The target is a Rid family hydrolase from Alphaproteobacteria.

Target sequence: MTSQLKAIVPAGMEGAGPAYGFAPGRVAGGFLFVAGQIGMDRNGNLGQTVQEQASMALNNLELVLKEAGCTLADVVVLNTFHVGDCTTVNEWFLPLKKDIFPAPYPAWTSMGITSLAIPGVLIEISAIAEMPNMRAG

Starting binder sequence: MRKPRTKKEEPLLIAYATLLQQRIEDASGGDESKLTPKQRAVAREFRRLVESGELTYEAARELFRAFRQ

Here is the predicted structure of the unmutated complex.
Amino acid sequence: MTSQLKAIVPAGMEGAGPAYGFAPGRVAGGFLFVAGQIGMDRNGNLGQTVQEQASMALNNLELVLKEAGCTLADVVVLNTFHVGDCTTVNEWFLPLKKDIFPAPYPAWTSMGITSLAIPGVLIEISAIAEMPNMRAG
Amino acid sequence: MRKPRTKKEEPLLIAYATLLQQRIEDASGGDESKLTPKQRAVAREFRRLVESGELTYEAARELFRAFRQ
């Protein structure tokens, strides 16, 4: 059977393609590529603190994963982008991340950056997950 | 005896409380009858601690872990 490359679009994220020219997730080659998620709800409201935004971004990541039939355990690459000096971010983000992503843990890259695309956004999280059929097959 | 929140623990409390609140809302959609009995017990305890001002980082983490099971 021929596999098809499809965009993964959870409910509430339908505007990404028409408005901004990206898919929340794309499946290719047995992997799900999740576009960067931020701490914004479906009404366009940002979390008030970087901690709120981080948790909201992780929740949005999970919505894309679930839409594709994946779980957090399927995430093999995790990239996190933190606005400003990120040298103290891991005092709270690292314990949270370790609790969310089970062993053997994703390959994680973390860096501090000058800004993100939308005013007020303090963190963005992208990921690559392995599709369950890839492991079974 | 409660320990006061430290400067280091407040960010963790905010992060875990936000994550748990979103997981509860995603699972219930505003209707607690859609939660399992275990999930509902967790959601009730979470709300009680938030409303009383007694939620700690450790309680939020334990409630989050209990909810995801």

All structures are computed models, and all effects on binding are predicted from them rather than measured.

Step 1 makes the changes K8R+A15G+R61Y in the binder, and predicted affinity is lower than for the starting design. In the starting complex, A15 on binder helix 1 lies against target W92 and L96, and its backbone hydrogen-bonds to target S55. Binder K8 and R61 only graze target E91 and D99, respectively. The variant cannot be placed reliably. Glycine may cost both packing and helix stability, but its effect is not isolated.

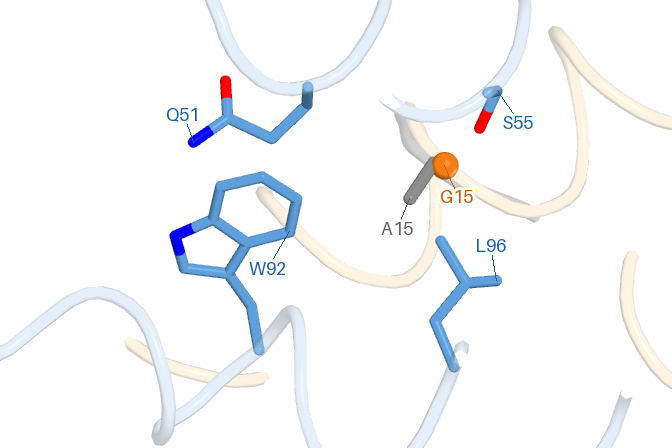
A15G near target Q51, S55, W92 and L96, with the old side chain gray, the new one orange and target residues blue. Throughout, dashed lines are the polar contacts of just the one model drawn; the discussion ignores those that don't recur across predictions.

Step 2, T18H, scores below the incumbent, which is still the starting design. T18 on binder helix 1 rests against target E52 and S55. The variant's binding position is uncertain; an imidazole ring may be too bulky where the two helices meet.

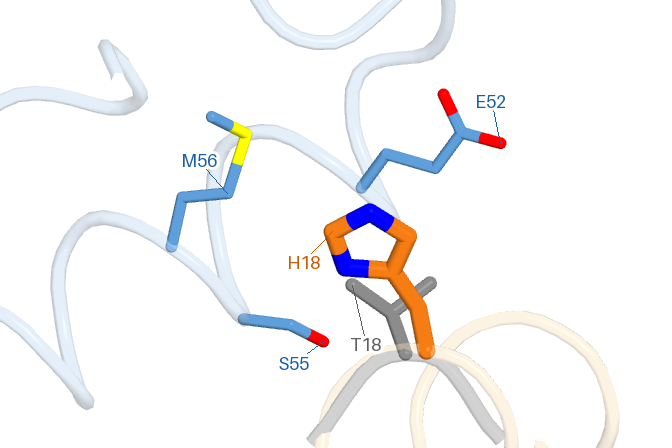
T18H beside target E52, S55 and M56.

In step 3, I14E is predicted to be deleterious. The isoleucine, also on helix 1, contacts target Q51, and no dependable complex emerges with glutamate. Lost nonpolar packing and repulsion from nearby target E52 are both plausible causes.

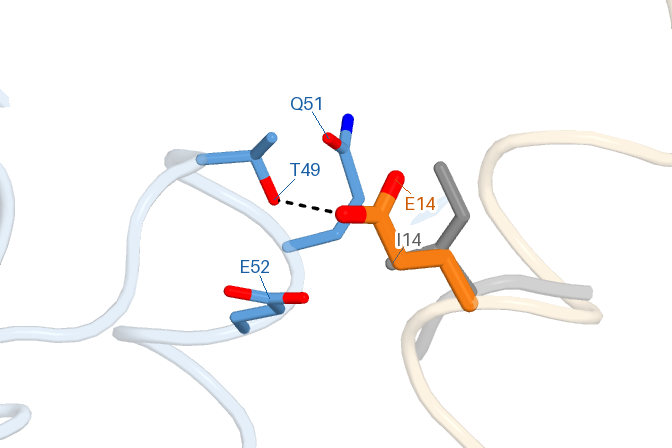
I14E with target T49, Q51 and E52.

Step 4 introduces P11E+A15K+R23E, and predicted affinity is much lower. In the incumbent, binder P11 touches target Q51 and W92, while binder R23 forms a salt bridge with target E62. The new contacts are unresolved, but R23E would put like charges together, and A15K would force a long, charged side chain into the space of a methyl group.

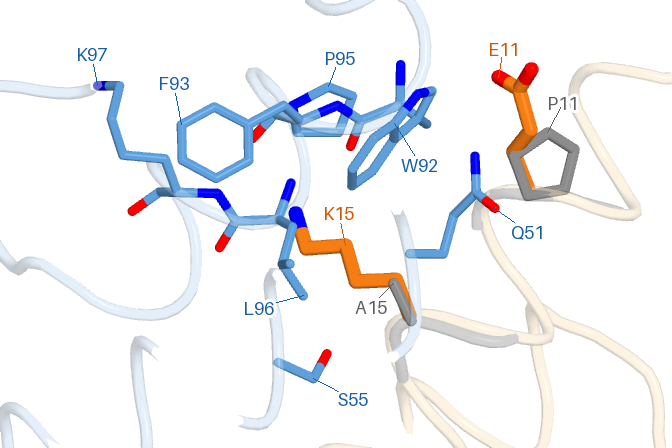
A15K and P11E, overlaid on the incumbent's pose, near target Q51, S55, W92 and L96.

Step 5, A15D+Y16W+D26S, scores far below the incumbent. Binder Y16 lies against target L96 and hydrogen-bonds to target D99; further along helix 1, D26 hydrogen-bonds to target N59. The variant has no well-defined placement. Burying aspartate beside target W92 and L96 is a likely penalty, although the other changes may contribute.

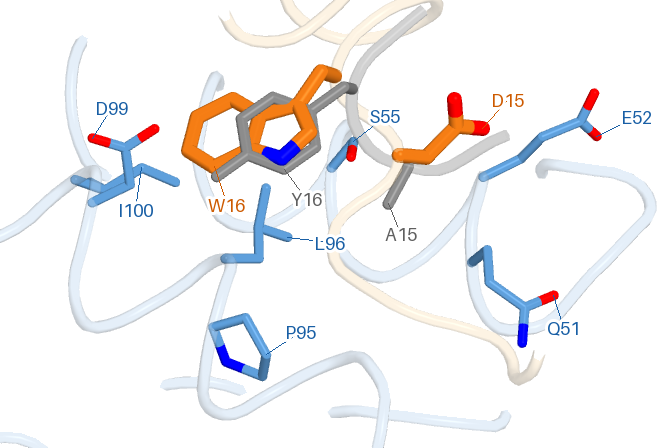
Y16W and A15D, overlaid on the incumbent's pose, with target S55, L96, D99 and I100.

In step 6, I14S+A15G+R68Q is predicted to be strongly deleterious. R68 on binder helix 3 engages target D99 through a salt bridge and a hydrogen bond to its backbone. Glutamine removes the charge, while the other changes strip nonpolar surface from helix 1. Weakening both helices at once could explain why the variant finds no reliable position on the target.

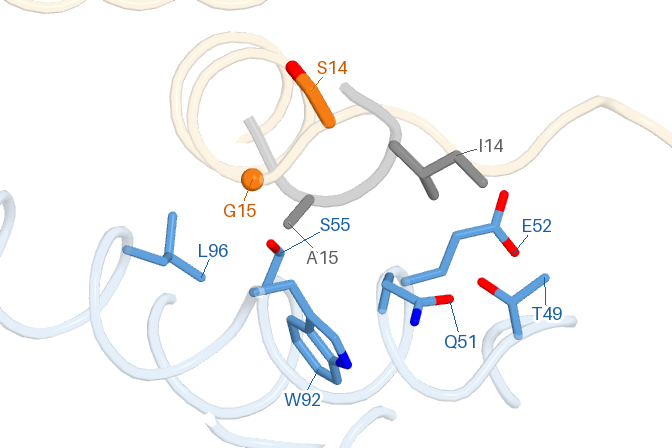
A15G and I14S, superposed on the incumbent's pose, near target Q51, E52, W92 and L96.

Step 7 combines L12A+A15L, and predicted affinity is far lower. Binder L12 normally covers target W92 and P95; the variant's contacts cannot be assigned with confidence. Exchanging the two side chains preserves composition, so shape appears to matter: position 12 may be underfilled and position 15 overcrowded.

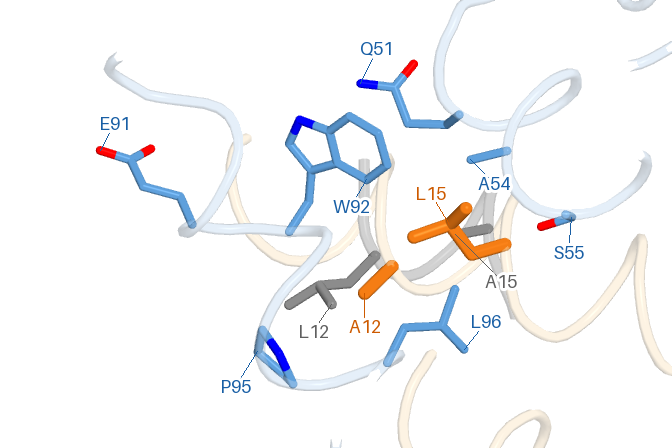
A15L and L12A with target S55, W92, P95 and L96.

Step 8 tests A15N alone, which scores below the incumbent. Again the complex is poorly defined. As a single change, it supports the inference that the space beside target S55, W92 and L96 suits a small nonpolar group better than a larger, polar amide.

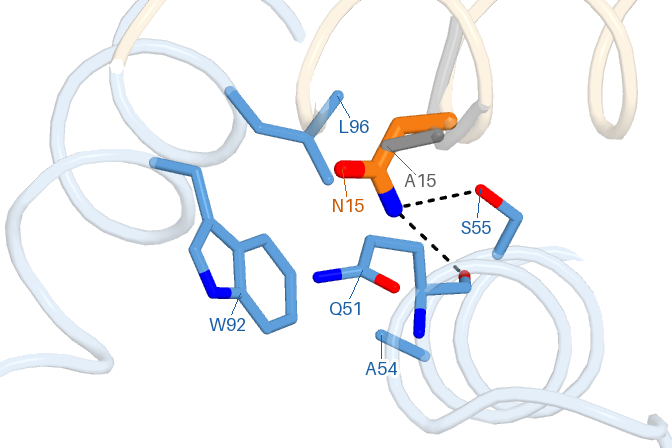
A15N among target A54, S55, W92 and L96.

Step 9 introduces Q22V+R65H, and predicted affinity is higher. On binder helix 1, Q22 touches target M56 and N59, whereas valine keeps only the N59 contact. On helix 3, the salt bridge from R65 to target D99 gives way to a histidine hydrogen bond. Elsewhere, binder R61 gains a salt bridge to D99, binder L12 reaches target L96, and binder R68 loses its hydrogen bond to the D99 backbone. The benefit may come from less crowding of arginines around D99 or from a less flexible side chain at 22; the two changes are not separated. This variant becomes the incumbent.

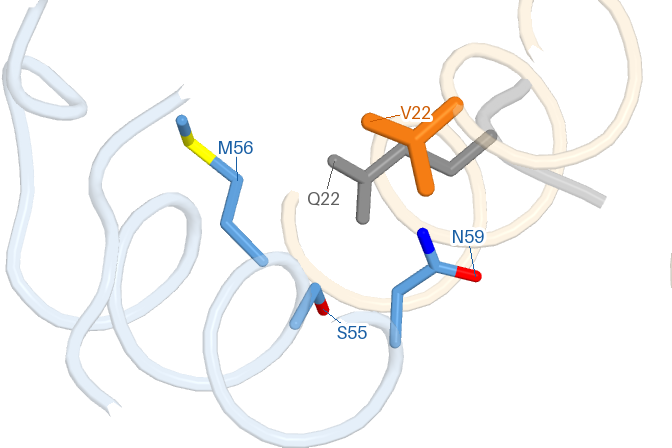
Q22V beside target S55, M56 and N59.

In step 10, V22Q+R23T+D26Y is predicted to be deleterious. The restored glutamine regains target M56, and the tyrosine leans on target L63. However, binder R23 and D26 both hydrogen-bond to target N59 in the incumbent, and both bonds disappear, along with the salt bridge from R23 to target E62. Threonine scarcely reaches N59. The added packing apparently fails to repay the lost polar contacts.

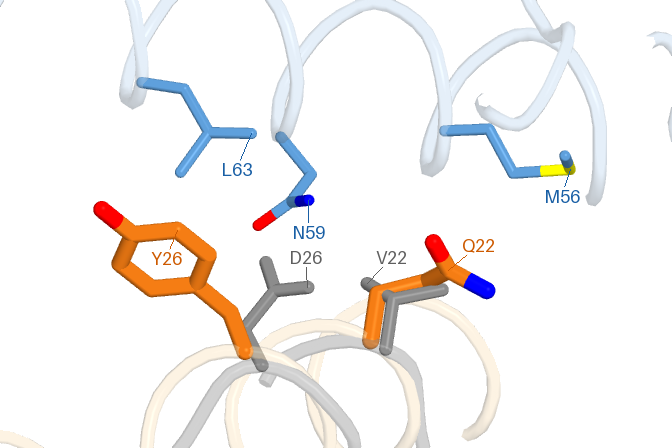
V22Q and D26Y with target M56, N59 and L63.

Step 11, Y16W, is predicted to be neutral. Tryptophan gives up the tyrosine's hydrogen bond to target D99 but spreads across target L96, D99 and I100. Binder A15 gains contact with target W92, while binder L12 and F64 lose touch with target L96 and I100, respectively. Gains and losses seem to cancel, and Y16 is retained. The result also suggests that Y16W is not the main liability in step 5.

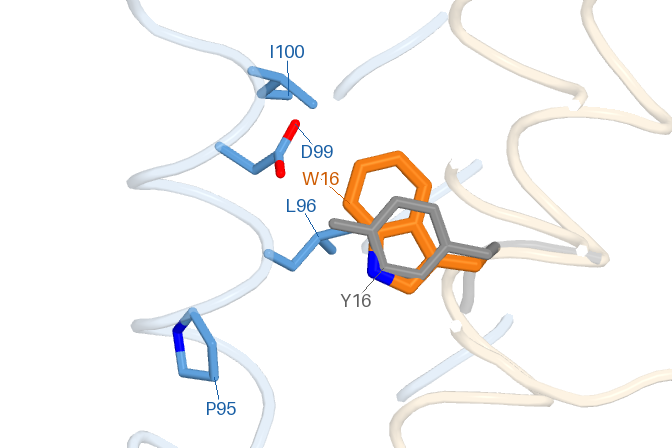
Y16W near target P95, L96, D99 and I100.

With P11R+L12F+R61H, step 12 scores below the incumbent. Binder R11 keeps the proline's contacts and adds a salt bridge to target E91. Phenylalanine stays on target W92 and P95 but misses L96, and binder H61 offers target D99 a hydrogen bond in place of a salt bridge. These losses may outweigh the new ion pair, though no single change can be blamed.

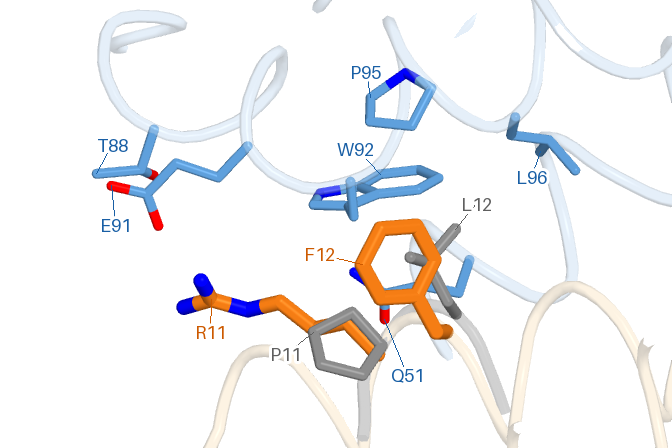
L12F and P11R with target Q51, E91, W92, P95 and L96.

Step 13 makes the changes K8H+L12P+A15P, and predicted affinity is much lower. Binder K8 is peripheral, but L12 and A15 together cover target W92, P95 and L96. The variant yields no trustworthy complex. Proline lacks the amide hydrogen needed within a helix, so the two prolines probably distort this part of the binding face.

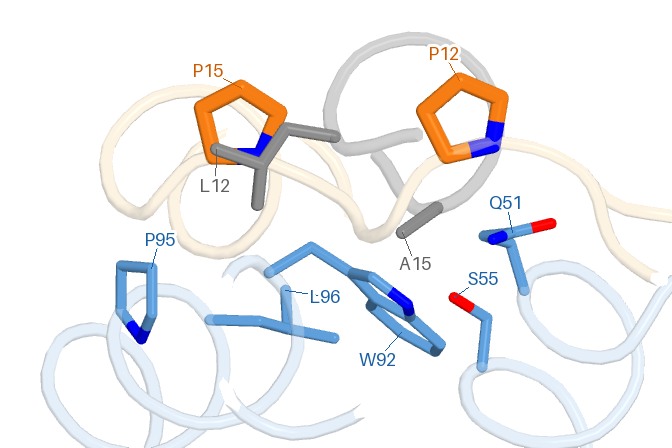
A15P and L12P, overlaid on the incumbent's pose, near target S55, W92, P95 and L96.

In step 14, L12A+R61D scores far below the incumbent. The new arrangement is uncertain, but alanine would withdraw most of the leucine's contact with target W92, P95 and L96. Aspartate at binder position 61 would also replace attraction to target D99 with repulsion. Either or both could account for the drop.

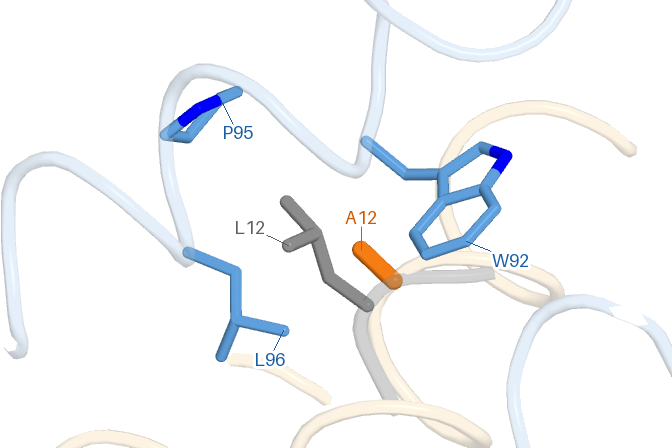
L12A beside target W92, P95 and L96.

Step 15, P11D, is predicted to be beneficial. The aspartate, early in binder helix 1, preserves contact with target Q51 and W92 and adds a hydrogen bond to Q51. That bond plausibly explains the gain, which comes even though binder L12 no longer reaches target L96. The change is carried forward.

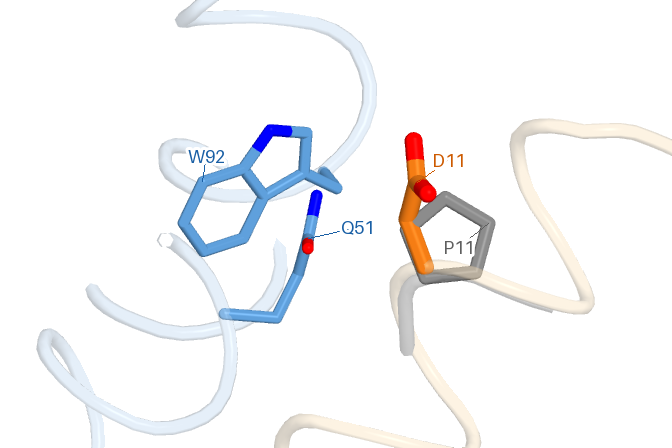
P11D with target Q51 and W92.

Step 16 introduces R23N+V50K+F64Y and scores above the incumbent. Asparagine keeps the hydrogen bond to target N59 but gives up the salt bridge to target E62, suggesting that this position need not be charged. On binder helix 3, Y64 settles against target I100, which phenylalanine only brushes. Position 50, on binder helix 2, has no persistent target contact before or after, so contacts do not explain any effect it has. Closer packing at I100 may supply the benefit, but it is not tested alone. All three changes are kept.

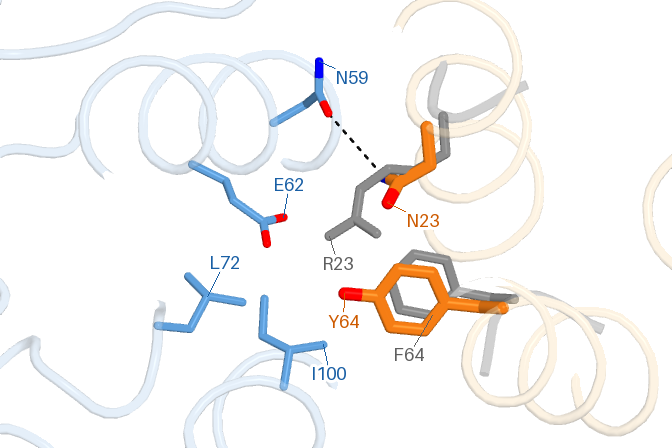
R23N and F64Y with target N59, E62, L72 and I100.

The best design is that of step 16, which carries P11D+Q22V+R23N+V50K+F64Y+R65H. Its predicted affinity is much higher than that of the starting design, and its interface is modelled with confidence.

Final binder sequence: MRKPRTKKEEDLLIAYATLLQVNIEDASGGDESKLTPKQRAVAREFRRLKESGELTYEAARELYHAFRQ

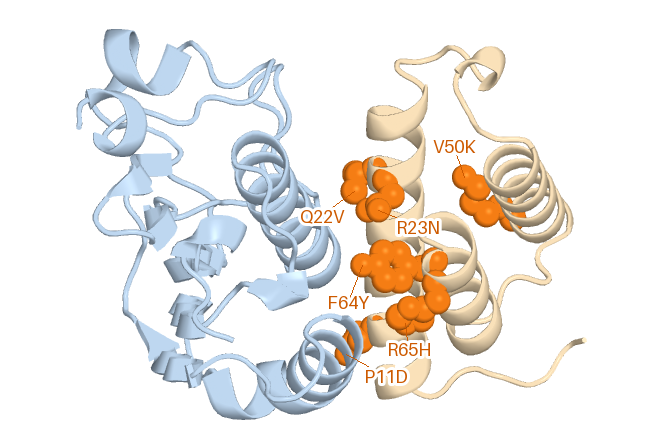
The whole final complex, with the target pale blue, the binder pale orange and side chains that differ from the start as orange spheres.

The predictions favor a binder whose helix 1 fits closely against target S55, W92 and L96. Alanine is preferred at binder position 15, flanked by leucine at 12, nonpolar isoleucine at 14 and compact threonine at 18. Short polar side chains suit the ends of this face: binder D11 hydrogen-bonds to target Q51, and binder N23 and D26 to target N59, with binder V22 alongside. Position 16 accepts either tyrosine or tryptophan over target L96. On helix 3, the favored design meets target D99 with a positive charge at 61 and a hydrogen-bonding histidine at 65, covers target I100 with an aromatic ring at 64, and pairs R68 with target E62.

Single changes argue against glutamate at binder position 14, asparagine at 15 and histidine at 18. Combined changes, with less certain attribution, argue against the other replacements tried for A15, shortening L12, placing prolines at 12 and 15, putting acids at 23 or 61 opposite target carboxylates, and giving up the hydrogen bonds to target N59.